Scientist: The target is an Activator of Hsp90 ATPase homologue 1/2-like C-terminal domain-containing protein from unclassified Gemmatimonadota, possibly just one domain of it. The site lies mostly on its strands, with some loop residues, and the design is a 76-residue minibinder.

Target sequence: MSTRAESDVLVVRRLLPVPRQRVFAAWLDPESLARWMCPGQMTRATAEVDARVGGKFLIVMHHGDLSHEHRGEYLVIEPPSLLSFTWISAATDHQPTVVTVELQERGGGTELTLTHQRLPRARIGAHRSGWTDIVRKLEVELTASK

Starting binder sequence: MEVVRLRLIIRGERLEVRALTREELERLVERYRRELEELFRRGEIEPLENIERPGFEKAIFRFRDGEYATMLVYRR

Predicted starting complex, target first:
Amino acid sequence: MSTRAESDVLVVRRLLPVPRQRVFAAWLDPESLARWMCPGQMTRATAEVDARVGGKFLIVMHHGDLSHEHRGEYLVIEPPSLLSFTWISAATDHQPTVVTVELQERGGGTELTLTHQRLPRARIGAHRSGWTDIVRKLEVELTASK
Amino acid sequence: MEVVRLRLIIRGERLEVRALTREELERLVERYRRELEELFRRGEIEPLENIERPGFEKAIFRFRDGEYATMLVYRR
């Protein structure tokens, strides 16, 4: 099967100094998602999650009076290493795109690789910046002193 | 001997074949690839993702009815 979608692929990688189990759990926990799943100057998110294969989610990112809805369906949930879901928003022209999160153990920490395919070409730059920022916020969330 | 396996998730239902020999795995993977290519030629599926890593492959497709199929191949 050909790689028809690779021209619209983005990849974000980050080394996180926490075990994969904690990173994986944060992607499925709506209270956690609400704290870090909002890029840049967006100050909050809300999340509703049915964390099972075939289950759906709604993540709303807030920027002032504006809100941006992101919906999807979980396609793969294989803790602690592999999560895939669709990502549908106005920025995907309301078409399903796929996000895959791979977590590899690296010296007591985790190498996170996020792959997002079939984005409209005009939206790749903004999504790269957004996902880079979101994954940075995820590190802050997981390493915050409590 | 490492465990090799093929996992399919078709319309939310998981099917797994484990403990195959590598030769059996490669025959099954090739058969499924040919079947998926034929479905693609007929316009019955659309590829949404393909990821290849050493010892691991993953592909996701969408059926015309809007449901999904995922193939995961673990060679290690």

Colleague: All structures and binding outcomes here come from a model, not from measurement. At the start, the binder engages the site through strands 1, 3, 4 and 5. Each candidate is built on, and compared with, the current lead, meaning the best design so far.

Scientist: Binder R14, on strand 2, has no stable contact with the target. True or false: R14->V would boost predicted affinity.

Colleague: False; predicted affinity goes down sharply. No reliable binding pose emerges, and the starting contacts don't explain why.

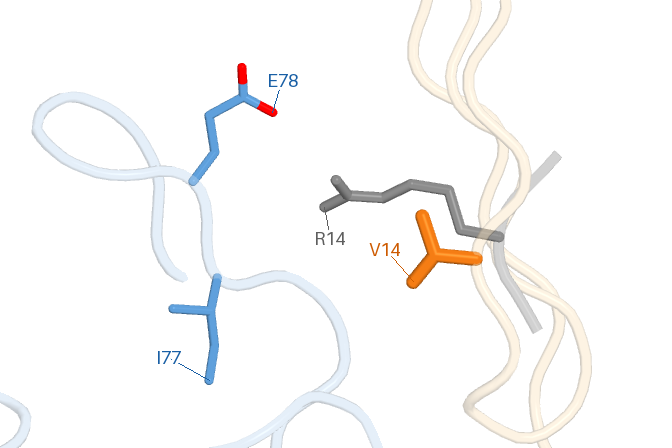
Binder edit R14->V near target I77 and E78, with the old side chain gray, the new one orange and target residues blue. The close-ups each come from a single predicted structure, whose polar contacts are dashed; the description keeps to bonds found in a majority of the models.

Scientist: Binder I60, on strand 4, rests against target L75 and V98. Which way does I60->A shift computed affinity?

Colleague: Downward; predicted affinity drops steeply. The binder's placement becomes uncertain, perhaps because alanine is too small to cover that hydrophobic patch.

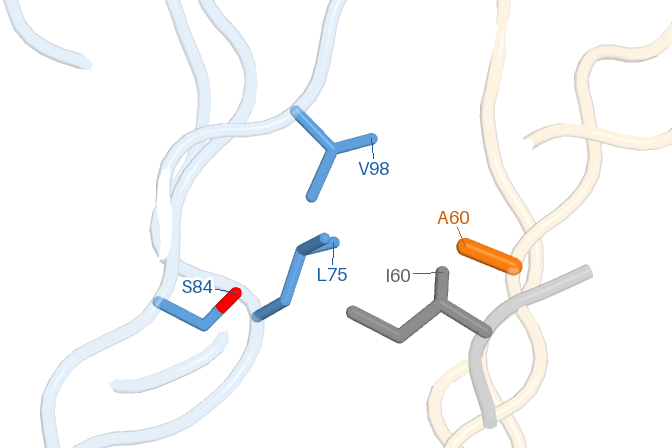
Binder edit I60->A with target L75, S84 and V98.

Scientist: On binder strand 3, I45 has no lasting contact, while the P47 backbone hydrogen-bonds to target R118. Is weaker binding predicted for I45->H with P47->K?

Colleague: Yes, much weaker binding is predicted. The model finds no convincing pose. Losing proline's rigidity may matter, but the effects of these edits can't be separated.

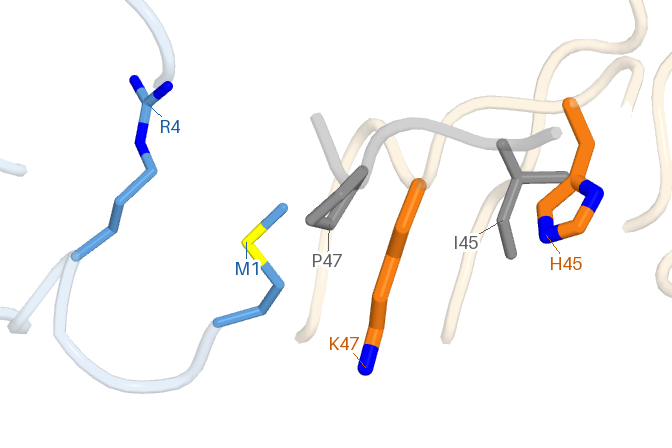
Binder edits P47->K and I45->H with target M1 and R4.

Scientist: Back to binder R14, which lacks a steady partner. Is the binder expected to be worse after R14->H?

Colleague: Yes, it is predicted to bind far worse, with no dependable pose. Since valine and histidine both fare badly, arginine's length or charge may matter in a way these contacts don't show.

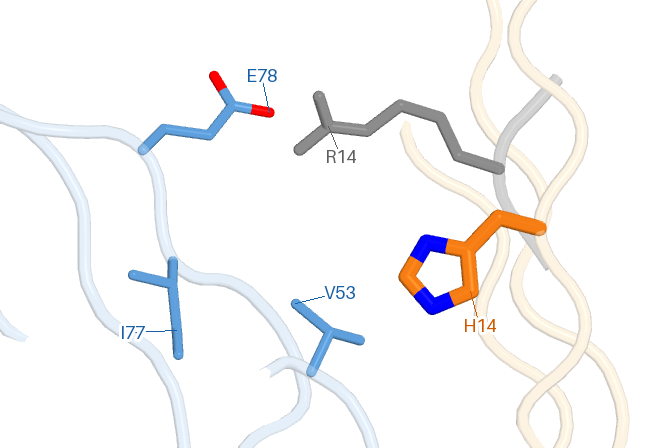
Binder edit R14->H with target V53, I77 and E78.

Scientist: Binder R7, on strand 1, lies against target E78 and forms a salt bridge with it. Is R7->E modelled as affinity-enhancing, affinity-reducing or neutral?

Colleague: Affinity-enhancing in the prediction, so this becomes the current lead. E7 puts a negative charge near target E78, which cannot explain the gain. Elsewhere, binder F56 now meets target L82, so a shift toward hydrophobic packing may outweigh the repulsion.

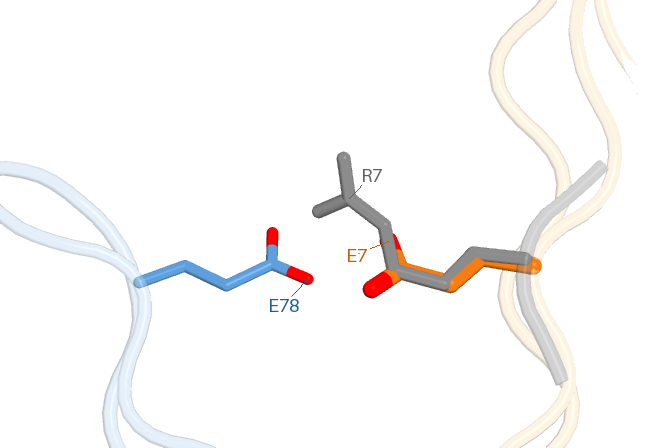
Binder edit R7->E with target E78.

Scientist: Binder R14 now grazes target E78, and binder E46, on strand 3, has no stable contact. True or false: R14->F with E46->A would boost predicted affinity.

Colleague: False; computed affinity goes far down, and the pose is unresolved. That fits the other R14 replacements, though E46->A may contribute.

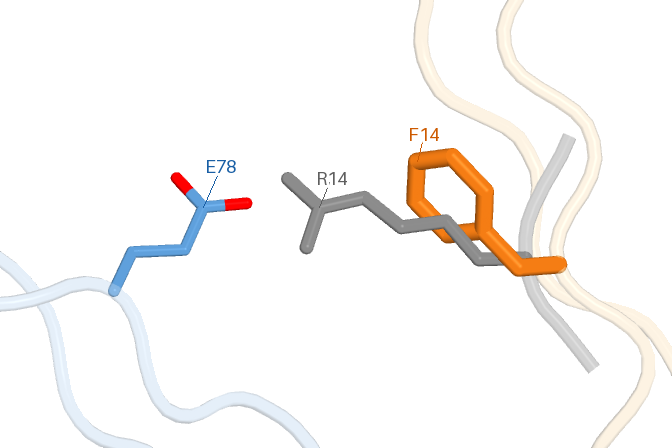
Binder edit R14->F, overlaid on the earlier design's pose, with target E78.

Scientist: Binder K58, on strand 4, touches target L82 and hydrogen-bonds to S84 and T100. Predict the direction in which K58->L shifts affinity.

Colleague: Downward; affinity is expected to drop. Leucine only brushes target V76 and T100, which probably doesn't repay the lost hydrogen bonds.

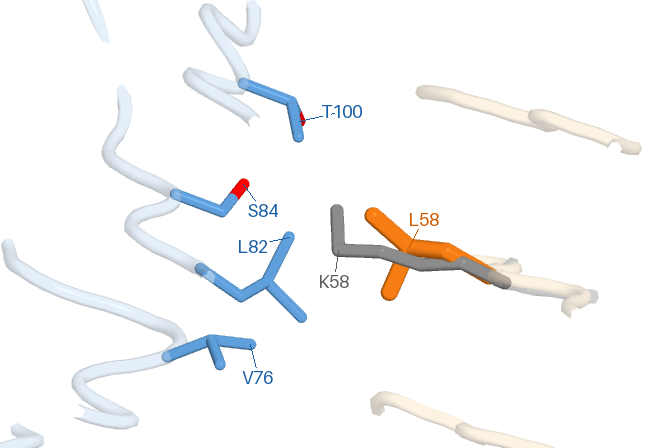
Binder edit K58->L with target V76, L82, S84 and T100.

Scientist: On binder strand 3, P47 has its backbone bond to target R118, and L48 sits against target V98. Is weaker binding expected from P47->L with L48->K?

Colleague: Yes, far weaker binding is predicted, and no clear pose remains. A charge against hydrophobic V98 could be responsible, as could a looser backbone.

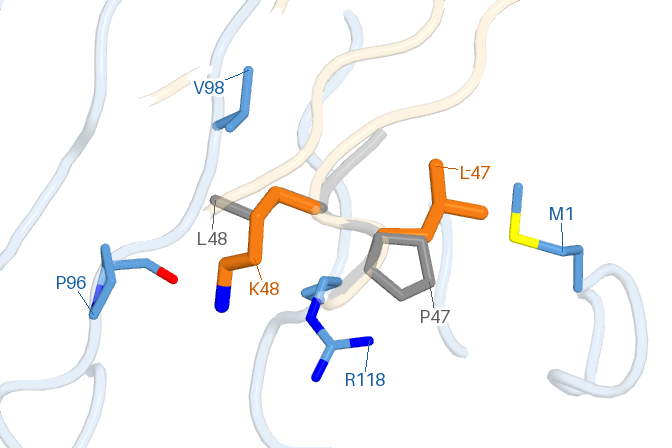
Binder edits L48->K and P47->L, overlaid on the earlier design's pose, with target P96, V98 and R118.

Scientist: Binder I51, also on strand 3, nestles against target T100 and T115. Is the binder expected to be worse after I51->K?

Colleague: Yes, it is modelled to bind much worse and cannot be placed reliably. Isoleucine's compact, nonpolar shape probably suits the threonine methyl groups better than a flexible, charged chain does.

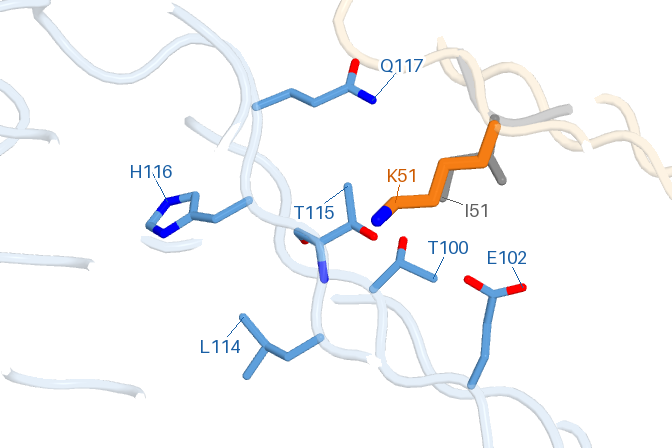
Binder edit I51->K, overlaid on the earlier design's pose, with target T100, E102 and T115.

Scientist: On that strand, binder E49 contacts target V98 and Q117 and hydrogen-bonds to T100. Binder R53 forms a salt bridge with target E102 but lies near target R13. How would you classify E49->T with R53->H?

Colleague: Strongly affinity-reducing, by prediction. No trustworthy pose appears. Losing the salt bridge is a plausible cause, but neither edit is isolated.

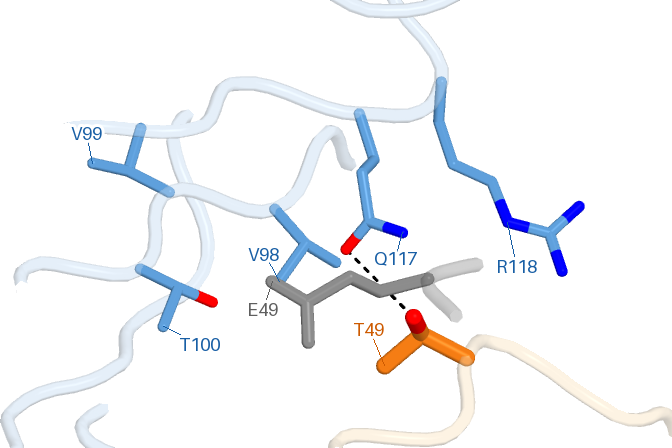
Binder edit E49->T with target V98, T100 and Q117.

Scientist: Binder E7 still sits near the like charge of target E78. True or false: E7->P would boost computed affinity.

Colleague: False; predicted affinity falls a long way, leaving the pose uncertain. Proline removes the repulsion, but it lacks a backbone NH and probably disrupts strand 1.

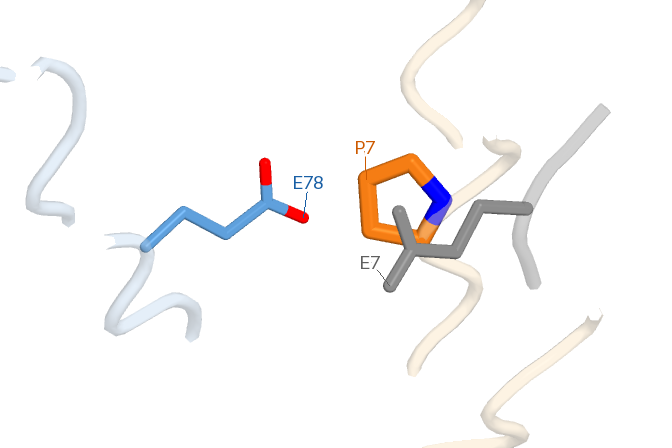
Binder edit E7->P with target E78.

Scientist: Binder E49 contacts target V98, T100 and Q117, while binder K58 contacts target L82, S84 and T100. Which way does E49->S with K58->L shift modelled affinity?

Colleague: Upward; predicted affinity rises, and both edits enter the current lead. S49 lies against target V98 and hydrogen-bonds to Q117, while L58 meets target V76. Binder I9 gains packing with target V53, and binder R53 and F56 with target E102. Binder R53 is no longer near target R13, and binder I60 loses target V98.

Because K58->L alone is unfavorable, E49->S appears to make the difference, perhaps by letting the strands settle differently. Whether serine helps without L58 is unknown.

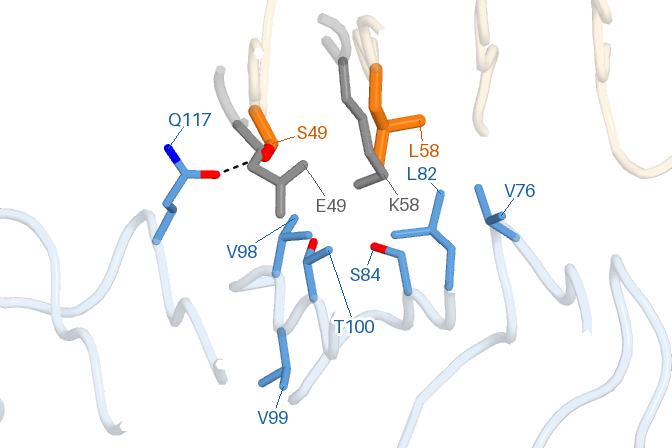
Binder edits E49->S and K58->L with target V76, V98, T100 and Q117.

Scientist: In this lead, binder I51 still rests on target T100 and T115. Is the binder expected to be worse after I51->K here?

Colleague: Yes, it is predicted to bind worse. Lysine touches target T100 and E102, forming a salt bridge to E102 and a hydrogen bond to T115. Binder P47 and S49 also gain packing with target M1 and Q117, respectively. However, binder R53 and F56 lose their packing against target E102, and binder L58 leaves target V76. The new polar contacts seem not to repay what they displace.

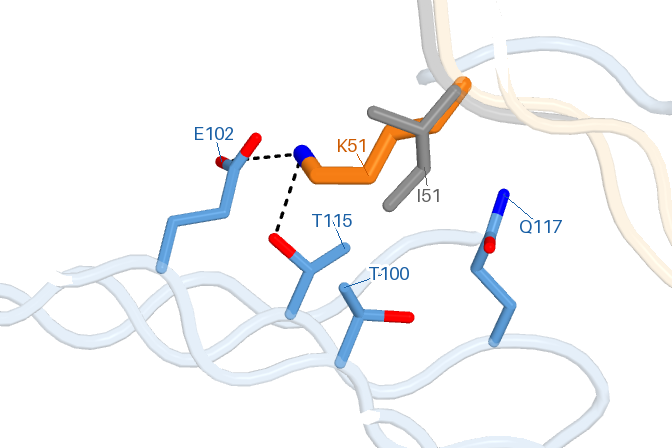
Binder edit I51->K with target T100, E102, T115 and Q117.

Scientist: Binder R62, on strand 4, leans on target P96 in a loop. Is weaker binding predicted for R62->K?

Colleague: No, comparable binding is predicted, and the current lead keeps arginine. Lysine also reaches P96, suggesting that either long side chain can supply this packing.

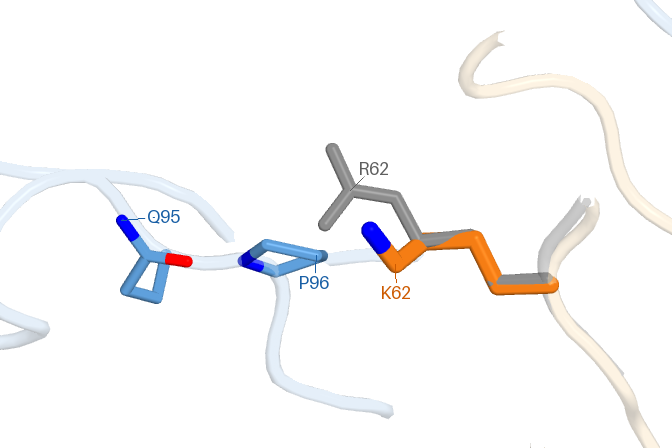
Binder edit R62->K with target Q95 and P96.

Scientist: On binder strand 5, E67 is near the like-charged target E73, and Y74 hydrogen-bonds to target E78. How would you classify E67->R with Y74->S?

Colleague: Affinity-reducing in the model. Neither new residue keeps a stable target contact. Losing the tyrosine may cost more than relieving the repulsion gains, though this candidate can't separate the two.

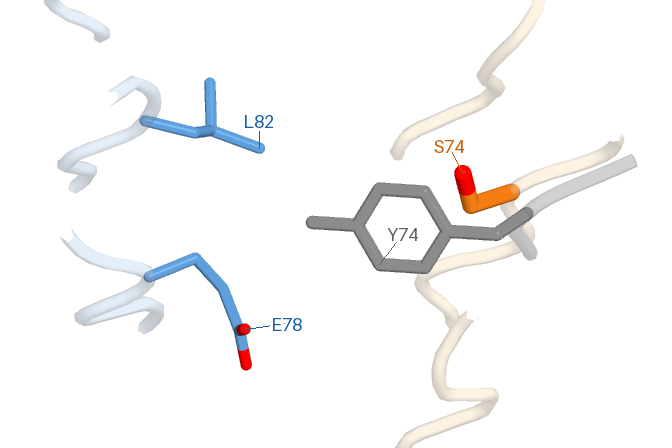
Binder edit Y74->S with target E78 and L82.

Scientist: Binder I60 now rests on target L75 alone. True or false: I60->T would boost computed affinity.

Colleague: True; predicted affinity goes up, and the edit joins the current lead. T60 keeps the L75 contact, while binder S49 trades its hydrogen bond to target Q117 for packing. Unlike alanine, threonine retains isoleucine's branching, which may preserve strand shape and contact with less bulk. The alanine result comes from a different background, however.

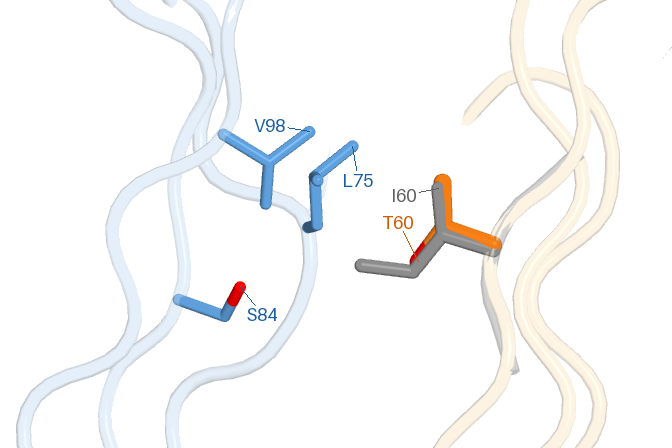
Binder edit I60->T with target L75, S84 and V98.

Scientist: Binder Y74 now only skims target E78 and L82. Which way does Y74->D shift predicted affinity?

Colleague: Downward; computed affinity drops. Aspartate makes no lasting contact, although binder I9 gains target V76 and binder L58 gains target L82. As with serine, a short side chain may lose useful aromatic coverage, and this one also brings negative charge toward E78.

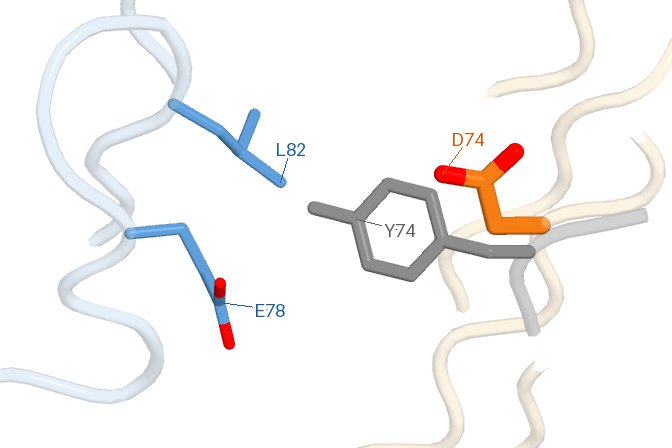
Binder edit Y74->D with target E78 and L82.

Scientist: Which design comes out best overall?

Colleague: The one carrying R7->E, E49->S, K58->L and I60->T. It is predicted to bind far better than the start, with a confidently modelled interface. Binder R5 and R14 both form salt bridges with target E78 there, which hints at why replacing R14 is costly.

Final sequence: MEVVRLELIIRGERLEVRALTREELERLVERYRRELEELFRRGEIEPLSNIERPGFELATFRFRDGEYATMLVYRR

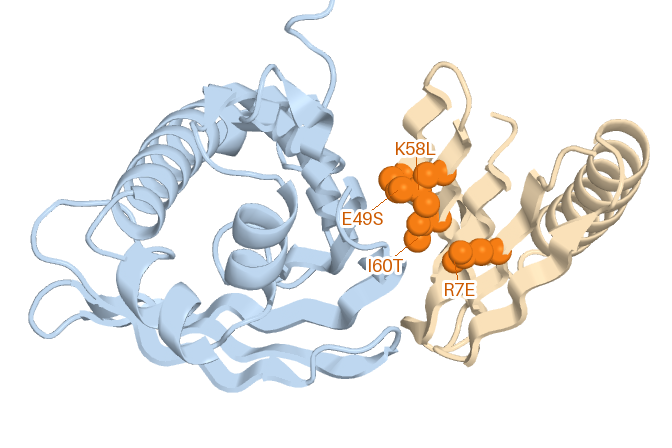
The final complex, with the target pale blue, the binder pale orange and side chains that differ from the start as orange spheres.

Scientist: So what does this target want from a binder?

Colleague: The predictions favor packing across its strands, supported by salt bridges. On binder strand 3, that means nonpolar L48 against target V98 and R118, branched I51 against target T100 and T115, and positive R53 at target E102. Binder F56 and L72 cover target L82, and the aromatic binder Y68 spans target E73, L75, T86 and P96, though no edit probes those positions.

They also favor a small serine at binder position 49 paired with leucine at 58, a compact branched threonine at 60, arginine at 14 and tyrosine at 74. Position 62 accepts arginine or lysine. Position 7 prefers glutamate to arginine despite target E78, so an individual charge pair is a poor guide.

They disfavor proline at 7, lysine at 51, aspartate at 74 and, in the backgrounds tried, alanine at 60 or leucine at 58 without serine at 49. Both candidates replacing binder P47 also fare badly, although each carries another edit.